A phenylalanine on one of the target's helices sits amid this binding site, with leucines to one side and acidic residues to the other. The target is a DNA-binding MarR family transcriptional regulator from Actinomycetes, and the binder is a 72-residue minibinder that meets it with two helices.

Target sequence: MSKRVVIGEIAMELRQLQQSFDVFDEAAAARLGLNRTDLRCLDVVLADGPVPAGQISLALKLSPAATTTVIDRLERAGMVFRSPDPGNRRRVLVAATDAARSAETEIFVPVGQAGAQALQEYGPDELAIILDFLRTARRVQEEQTARVRTLS

Starting binder: MTEQERQRKAFGEQLEELVAAFKAALEAEKRGASKEELNRAYARFYRAFKANIVDGIPVFNRFLDELLEEAS

Predicted complex (target, then binder):
Amino acid sequence: MSKRVVIGEIAMELRQLQQSFDVFDEAAAARLGLNRTDLRCLDVVLADGPVPAGQISLALKLSPAATTTVIDRLERAGMVFRSPDPGNRRRVLVAATDAARSAETEIFVPVGQAGAQALQEYGPDELAIILDFLRTARRVQEEQTARVRTLS
Amino acid sequence: MTEQERQRKAFGEQLEELVAAFKAALEAEKRGASKEELNRAYARFYRAFKANIVDGIPVFNRFLDELLEEAS
Repeated sequence: MSKRVVIGEIAMELRQLQQSFDVFDEAAAARLGLNRTDLRCLDVVLADGPVPAGQISLALKLSPAATTTVIDRLERAGMVFRSPDPGNRRRVLVAATDAARSAETEIFVPVGQAGAQALQEYGPDELAIILDFLRTARRVQEEQTARVRTLS
Repeated sequence: MTEQERQRKAFGEQLEELVAAFKAALEAEKRGASKEELNRAYARFYRAFKANIVDGIPVFNRFLDELLEEAS
């Protein structure tokens, strides 16, 4: 198989893989009765919680008002709860409920397990090549993003 | 720290997190860790993998598409 053909297949597979995360997120949000923004917020809280609302606002790139609306919806859905920060009484922390942890175990954990198990099928040298590809792709991404920002 | 420097650091940390999450999942499996620890490790790996694929390469992927179109 020619180098040009293989590069073309890599590009196609990368695009399809990225699209598959969008399709999966839509299905996960629908399963939970959430919209896509709510799911993103829930993911931040599951990963980093308990967290202050301001941190969620920064992570999602939402205004404080929009962030409050999203947290309110998640709280009504039983996915998060608010509590005062014992170390800073002017802050409210947002944390995942047991229901949110159960949803994570049902929906997202099996994807991580399947992915980790699939990668174990590769040898160390093959994984090193895959890692080098990811490093190269990210370096290009970073350089081109920086270039575009300097155009303004 | 400039915005450019912050972004470069964040990208490097994303890939380092993916490697760390994969290693943690393998180590937890080998140890026969509790179901709760395994679930946390798999959720961590999923998030790291998604972040690197969704956030890390959209510009690069588009660059490859443009290169292939010009060569066609």

However believable they seem, all structures and binding effects here are computed, not measured. Mutations are always in the binder, and each candidate is built on and compared with the current lead, initially the starting design.

How does Tyr46Trp + Arg47Phe, on the second helix, compare with the start?

It is predicted to bind worse and is set aside. Binder Tyr46 rests against the target's Phe21, Phe108 and Val111, while Arg47 forms salt bridges with target Asp43 and Glu104. The candidate cannot be placed reliably, so lost charge pairing and tryptophan's bulk are only possible causes.

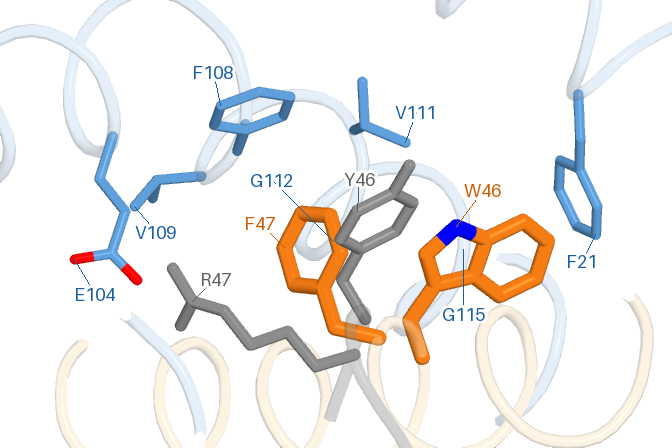
Tyr46Trp + Arg47Phe, with old side chains gray, new ones orange and target residues, including Phe21, Glu104 and Phe108, blue. These views use one predicted model apiece and draw its polar contacts as dashes; the discussion ignores those that don't recur across predictions.

What follows from Glu3His + Ala71Ser, at opposite ends of the binder?

The ranking is about the same, and the start remains the current lead. His3 only grazes target Arg149, where glutamate made a salt bridge, while Ser71 adds a hydrogen bond to target Arg4. The loss and gain may offset each other.

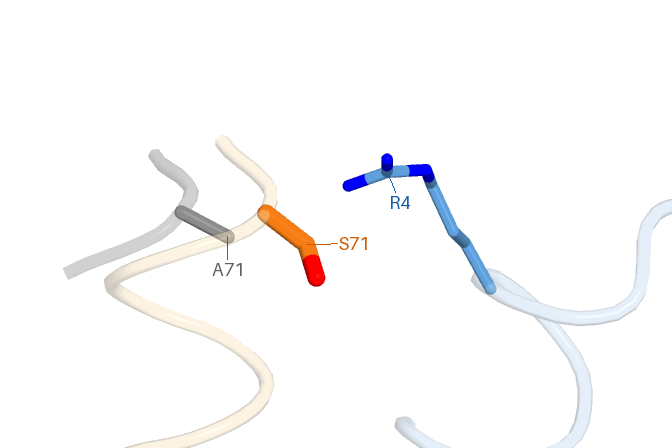
Ala71Ser beside target Arg4.

Where does Tyr46Arg + Glu66Gln rank?

It ranks higher and becomes the current lead. Arg46 gives up tyrosine's contact with target Phe21 but pairs with Asp43, and its long side chain still lies against Phe108 and Val111. Binder position 66 has no lasting target contact before or after. Either mutation could be responsible.

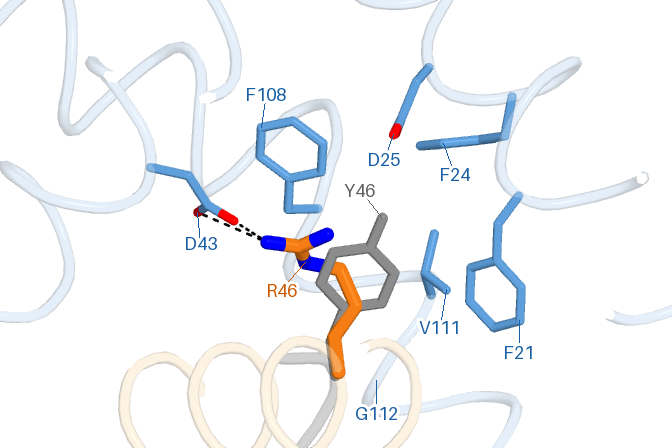
Tyr46Arg among target Phe21, Asp43, Phe108 and Val111.

What does Pro58Leu do in the second helix?

It is expected to reduce affinity, so proline stays. Binder Pro58 touches target Gln141, and the leucine version has no dependable modelled arrangement. Proline's constrained backbone may help shape this stretch to the target.

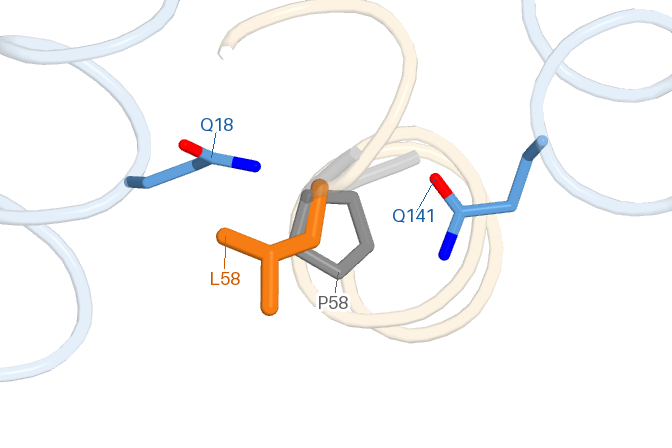
Pro58Leu with target Gln18 and Gln141.

How does Glu29Thr + Leu68Pro fare?

This candidate ranks lower and is dropped. The shorter Thr29 loses the first helix's hydrogen bond to target Gln120, and Pro68 loses leucine's packing on target Gly8. Proline may also disturb the end of the second helix, though the two effects cannot be separated.

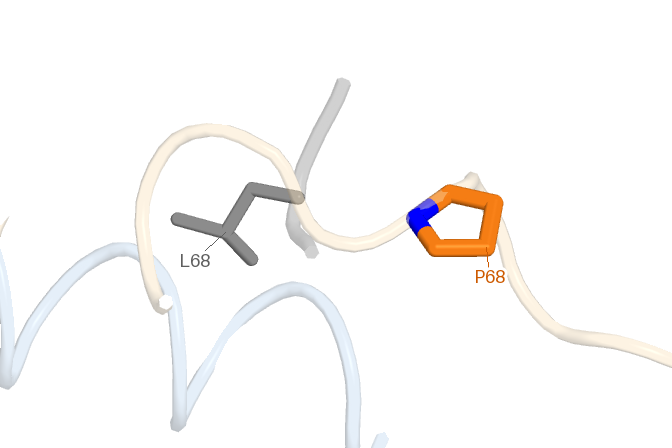
Leu68Pro, with the old binder laid onto the new pose and no target residue near enough to draw.

What happens with Gln4Leu + Asn39Val + Ile57Val?

The trio is predicted to bind far worse and is not kept. In the current lead, Gln4 touches target Ala146, Asn39 touches target Val109, and Ile57 sits against target Leu14, Ala137 and Arg138. No trustworthy complex emerges for the candidate, leaving the size of the drop unexplained.

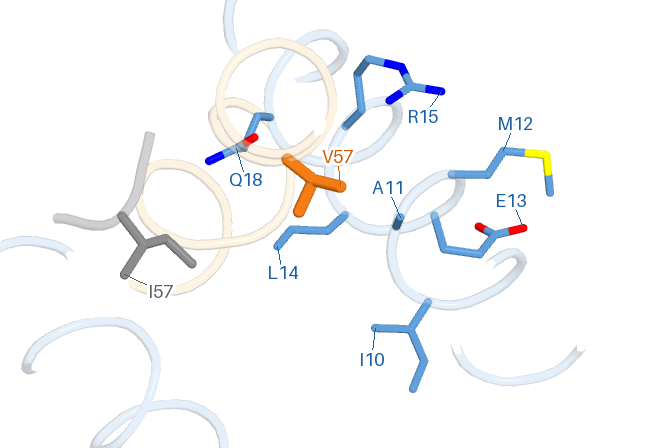
Ile57Val laid onto the earlier design's pose, near target Leu14, Arg15 and Gln18.

What is the effect of Arg8Val + Phe60Leu, one on each helix?

Together they are expected to enhance affinity greatly, and both enter the current lead. Arg8 hardly reaches target Glu142, whereas the compact Val8 packs against both Gln141 and Glu142. Leu60 keeps target Leu14 and Phe133 as neighbours but exchanges Ala137 and Val140 for Leu134.

Elsewhere, binder Phe11 also reaches Leu134, and binder Glu5 gains a salt bridge with target Arg149. The pair may seat the binder more snugly along the target's last helix, but neither mutation is tested alone.

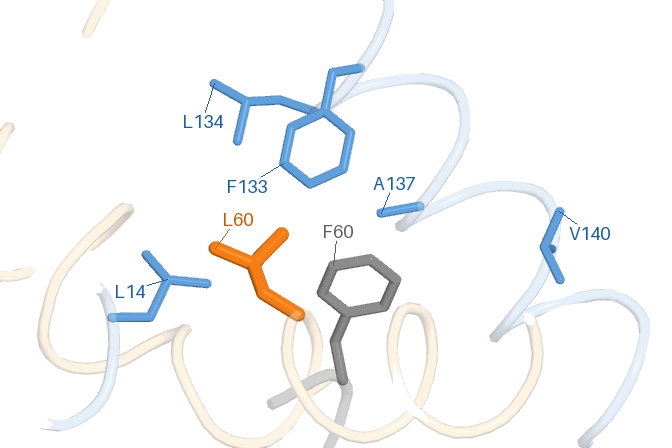
Phe60Leu among target Leu14, Phe133, Leu134, Ala137 and Val140.

How does Phe45Tyr + Gln66Thr compare?

It is predicted to bind worse, and neither mutation is retained. Tyr45 still covers target Gly112, Gly115 and Ala116 but loses Leu119, perhaps because a hydroxyl suits that nonpolar patch poorly. Thr66 lacks the hydrogen bond to target Gln141 that Gln66 makes in the current lead.

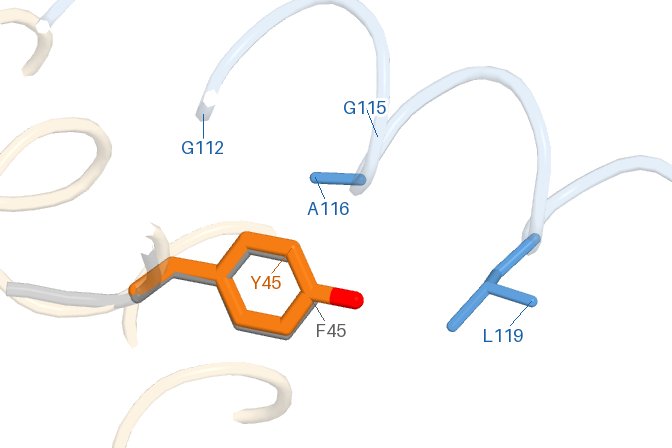
Phe45Tyr against target Gly112, Gly115, Ala116 and Leu119.

What comes of Tyr42Gln + Arg47Tyr?

The candidate ranks far lower and is discarded. Binder Tyr42 lies along target Val109, Gly112, Gln113 and Ala116, and Arg47 pairs with target Asp43 and Glu104. The new contacts are uncertain, but losing a broad ring at one position and a positive charge at the other is a plausible cause.

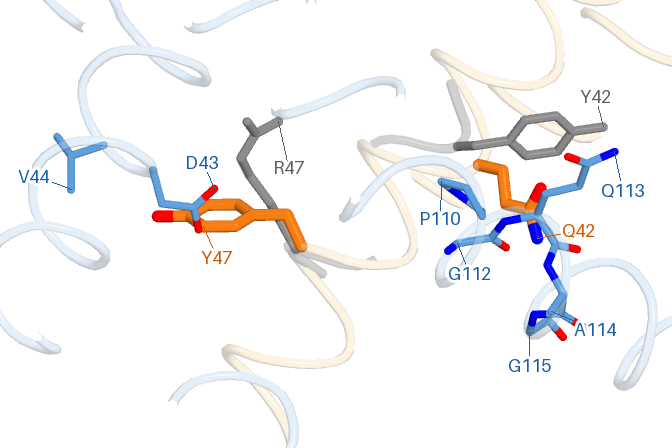
Tyr42Gln + Arg47Tyr laid onto the earlier design's pose, near target Asp43, Gly112 and Gln113.

Where does Phe45Thr + Val54Trp + Leu60Tyr place?

Predicted binding is far worse, so the current lead stands. Binder Phe45 covers the patch around target Gly115, Val54 meets target Gln18 and Phe21, and Leu60 sits among hydrophobic side chains. Threonine may leave a gap and the larger rings may crowd their sites, but there is no reliable model to check this against.

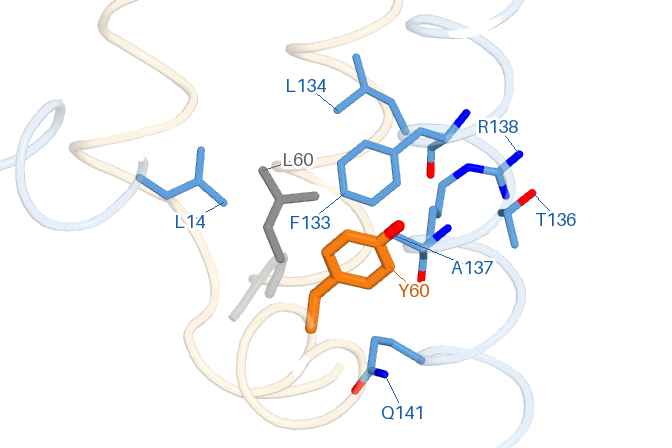
Leu60Tyr laid onto the earlier design's pose, near target Leu14, Phe133 and Leu134.

And what about Tyr42Glu + Leu60Ser?

This pair is expected to reduce affinity sharply and is left behind. Glutamate puts a charge where a ring covered target Val109 and Gly112, and serine offers little nonpolar surface to target Leu14, Phe133 and Leu134. Lost packing is the likely cause, although the candidate's placement is unresolved.

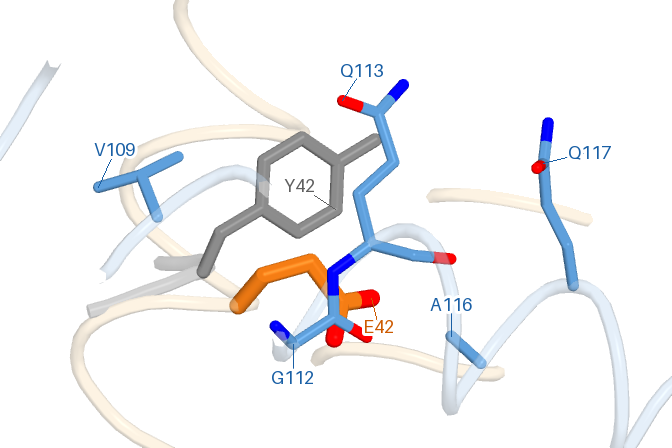
Tyr42Glu with target Val109, Gly112, Gln113 and Ala116.

What does Phe11Asn do in the first helix?

It ranks far lower, and phenylalanine stays. The ring packs against target Leu134 and Arg138, while the small, polar asparagine just brushes Arg138. Binder Glu5 and Val8 also lose their respective contacts with target Thr145 and Gln141, suggesting that Phe11 anchors this end of the helix.

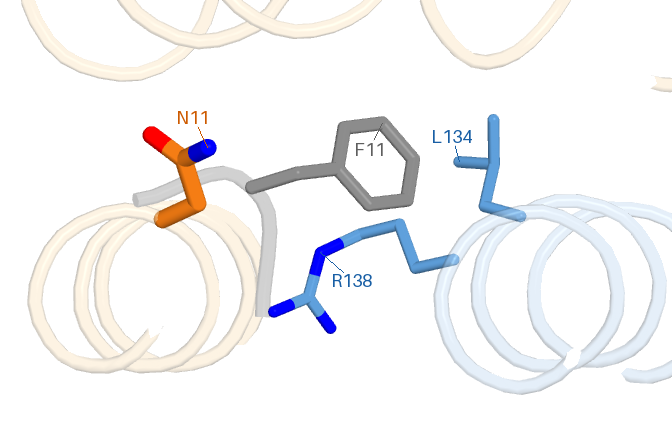
Phe11Asn beside target Leu134 and Arg138.

How does the reversal Arg46Tyr fare alone?

Predicted binding is essentially unchanged, and the current lead keeps arginine. Tyrosine trades salt bridges with target Asp25 and Asp43 for packing on Phe24, and both side chains contact Phe108 and Val111. Binder Lys50 picks up the pairing with Asp25, which may compensate. In this background, position 46 does not appear to need a charge.

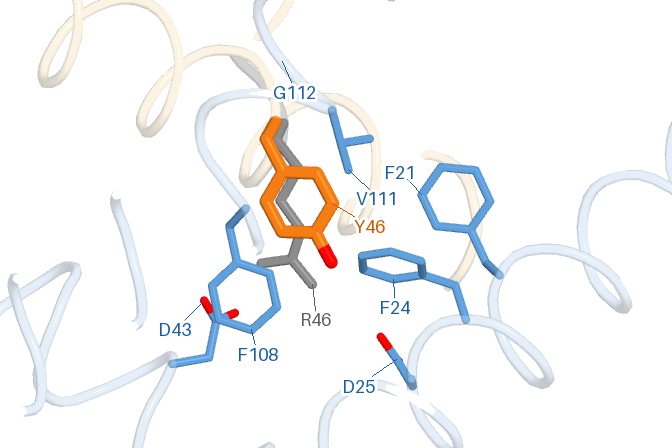
Arg46Tyr among target Phe24, Asp25, Asp43, Phe108 and Val111.

What is the result of Ala25Val + Arg46Tyr + Asn52Val?

This candidate is predicted to bind better and takes over as the current lead. Val25 lightly touches target Ala116, where alanine had no steady contact, and Val52 loses asparagine's faint contact with target Leu134. Tyr46 again drops the salt bridges while keeping target Phe108 and Val111, and binder Ile53 gains packing on target Leu17 and Gln18.

Because Arg46Tyr alone is neutral, one or both valines probably contribute, though their own sparse contacts do not show how.

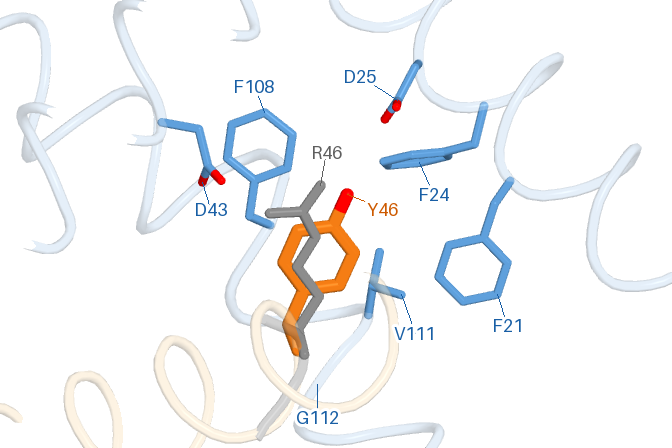
Arg46Tyr with target Phe21, Asp25, Asp43, Phe108 and Val111.

What does Ala43Leu bring to the second helix?

It ranks about level with the current lead and is not adopted. Alanine and leucine both rest on target Glu104, so the added bulk finds no new partner.

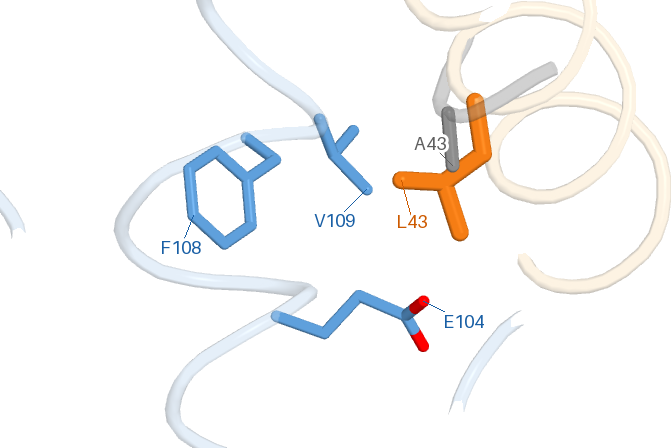
Ala43Leu near target Glu104, Phe108 and Val109.

How does Ile57Gly turn out?

It is expected to enhance affinity and is carried forward. Isoleucine packs against target Leu14 and Gln18, whereas glycine scarcely meets Gln18. However, binder Ile53 now reaches Leu14, and binder Tyr46 regains target Phe21, although some other packing is lost. Removing the side chain, or freeing the backbone beside binder Pro58, may let the neighbours settle closer.

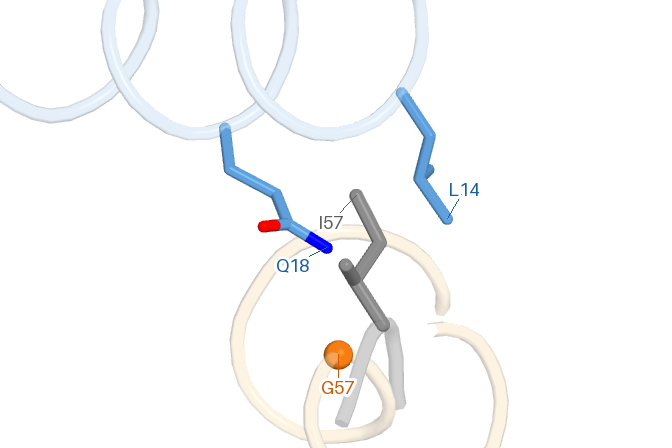
Ile57Gly beside target Leu14 and Gln18.

Where does Gln4Glu + Ala43Leu + Lys50Arg rank?

It ranks much the same, leaving the current lead in place. Glu4 loses only a marginal contact with target Thr145, and Leu43 again meets target Glu104. Arg50 does what lysine does, laying its long chain on target Phe21 and pairing its charge with Asp25.

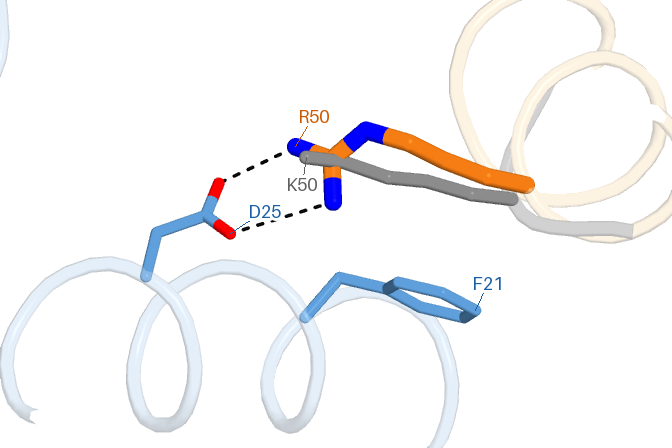
Lys50Arg with target Phe21 and Asp25.

The best design overall is the Ile57Gly candidate, which is predicted to bind far better than the start. It carries Arg8Val + Ala25Val + Asn52Val + Ile57Gly + Phe60Leu + Glu66Gln, with tyrosine restored at position 46.

Final binder: MTEQERQVKAFGEQLEELVAAFKAVLEAEKRGASKEELNRAYARFYRAFKAVIVDGGPVLNRFLDQLLEEAS

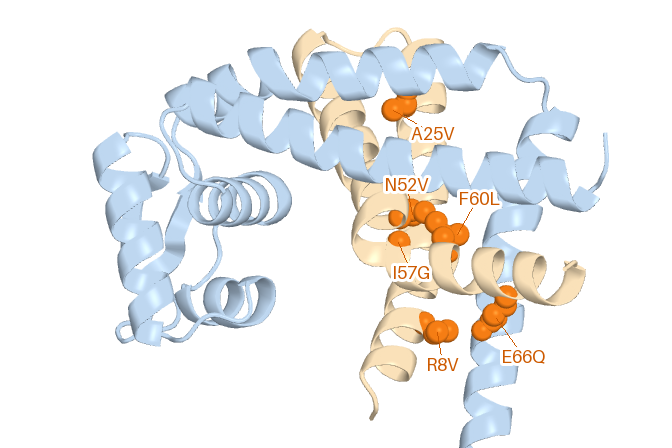
The whole final complex, with the target pale blue, the binder pale orange and side chains that differ from the start as orange spheres.

Against this target, the predictions favor nonpolar packing from both binder helices. The clearest case is Phe11, whose ring lies on target Arg138. Evidence from combined mutations supports a compact valine at binder position 8, leucine at 60 against target Leu14 and Leu134, and the rings of Tyr42 and Phe45 over the surface around target Gly112. Binder Phe49 and Ile53 flank target Phe21, though neither is varied.

Polar contacts complete the favored pattern: binder Arg47 facing target Asp43 and Glu104, lysine or arginine at 50 facing target Asp25, and Glu29 and Gln66 hydrogen bonding to target Gln120 and Gln141. Binder position 46 accepts tyrosine or arginine, 43 gains nothing from leucine, and glycine followed by proline is preferred at 57 and 58. The predictions argue against asparagine at 11 and leucine at 58 and, less directly, against removing the rings at 42 and 45, replacing Arg47 with an aromatic residue, or putting serine or tyrosine at 60.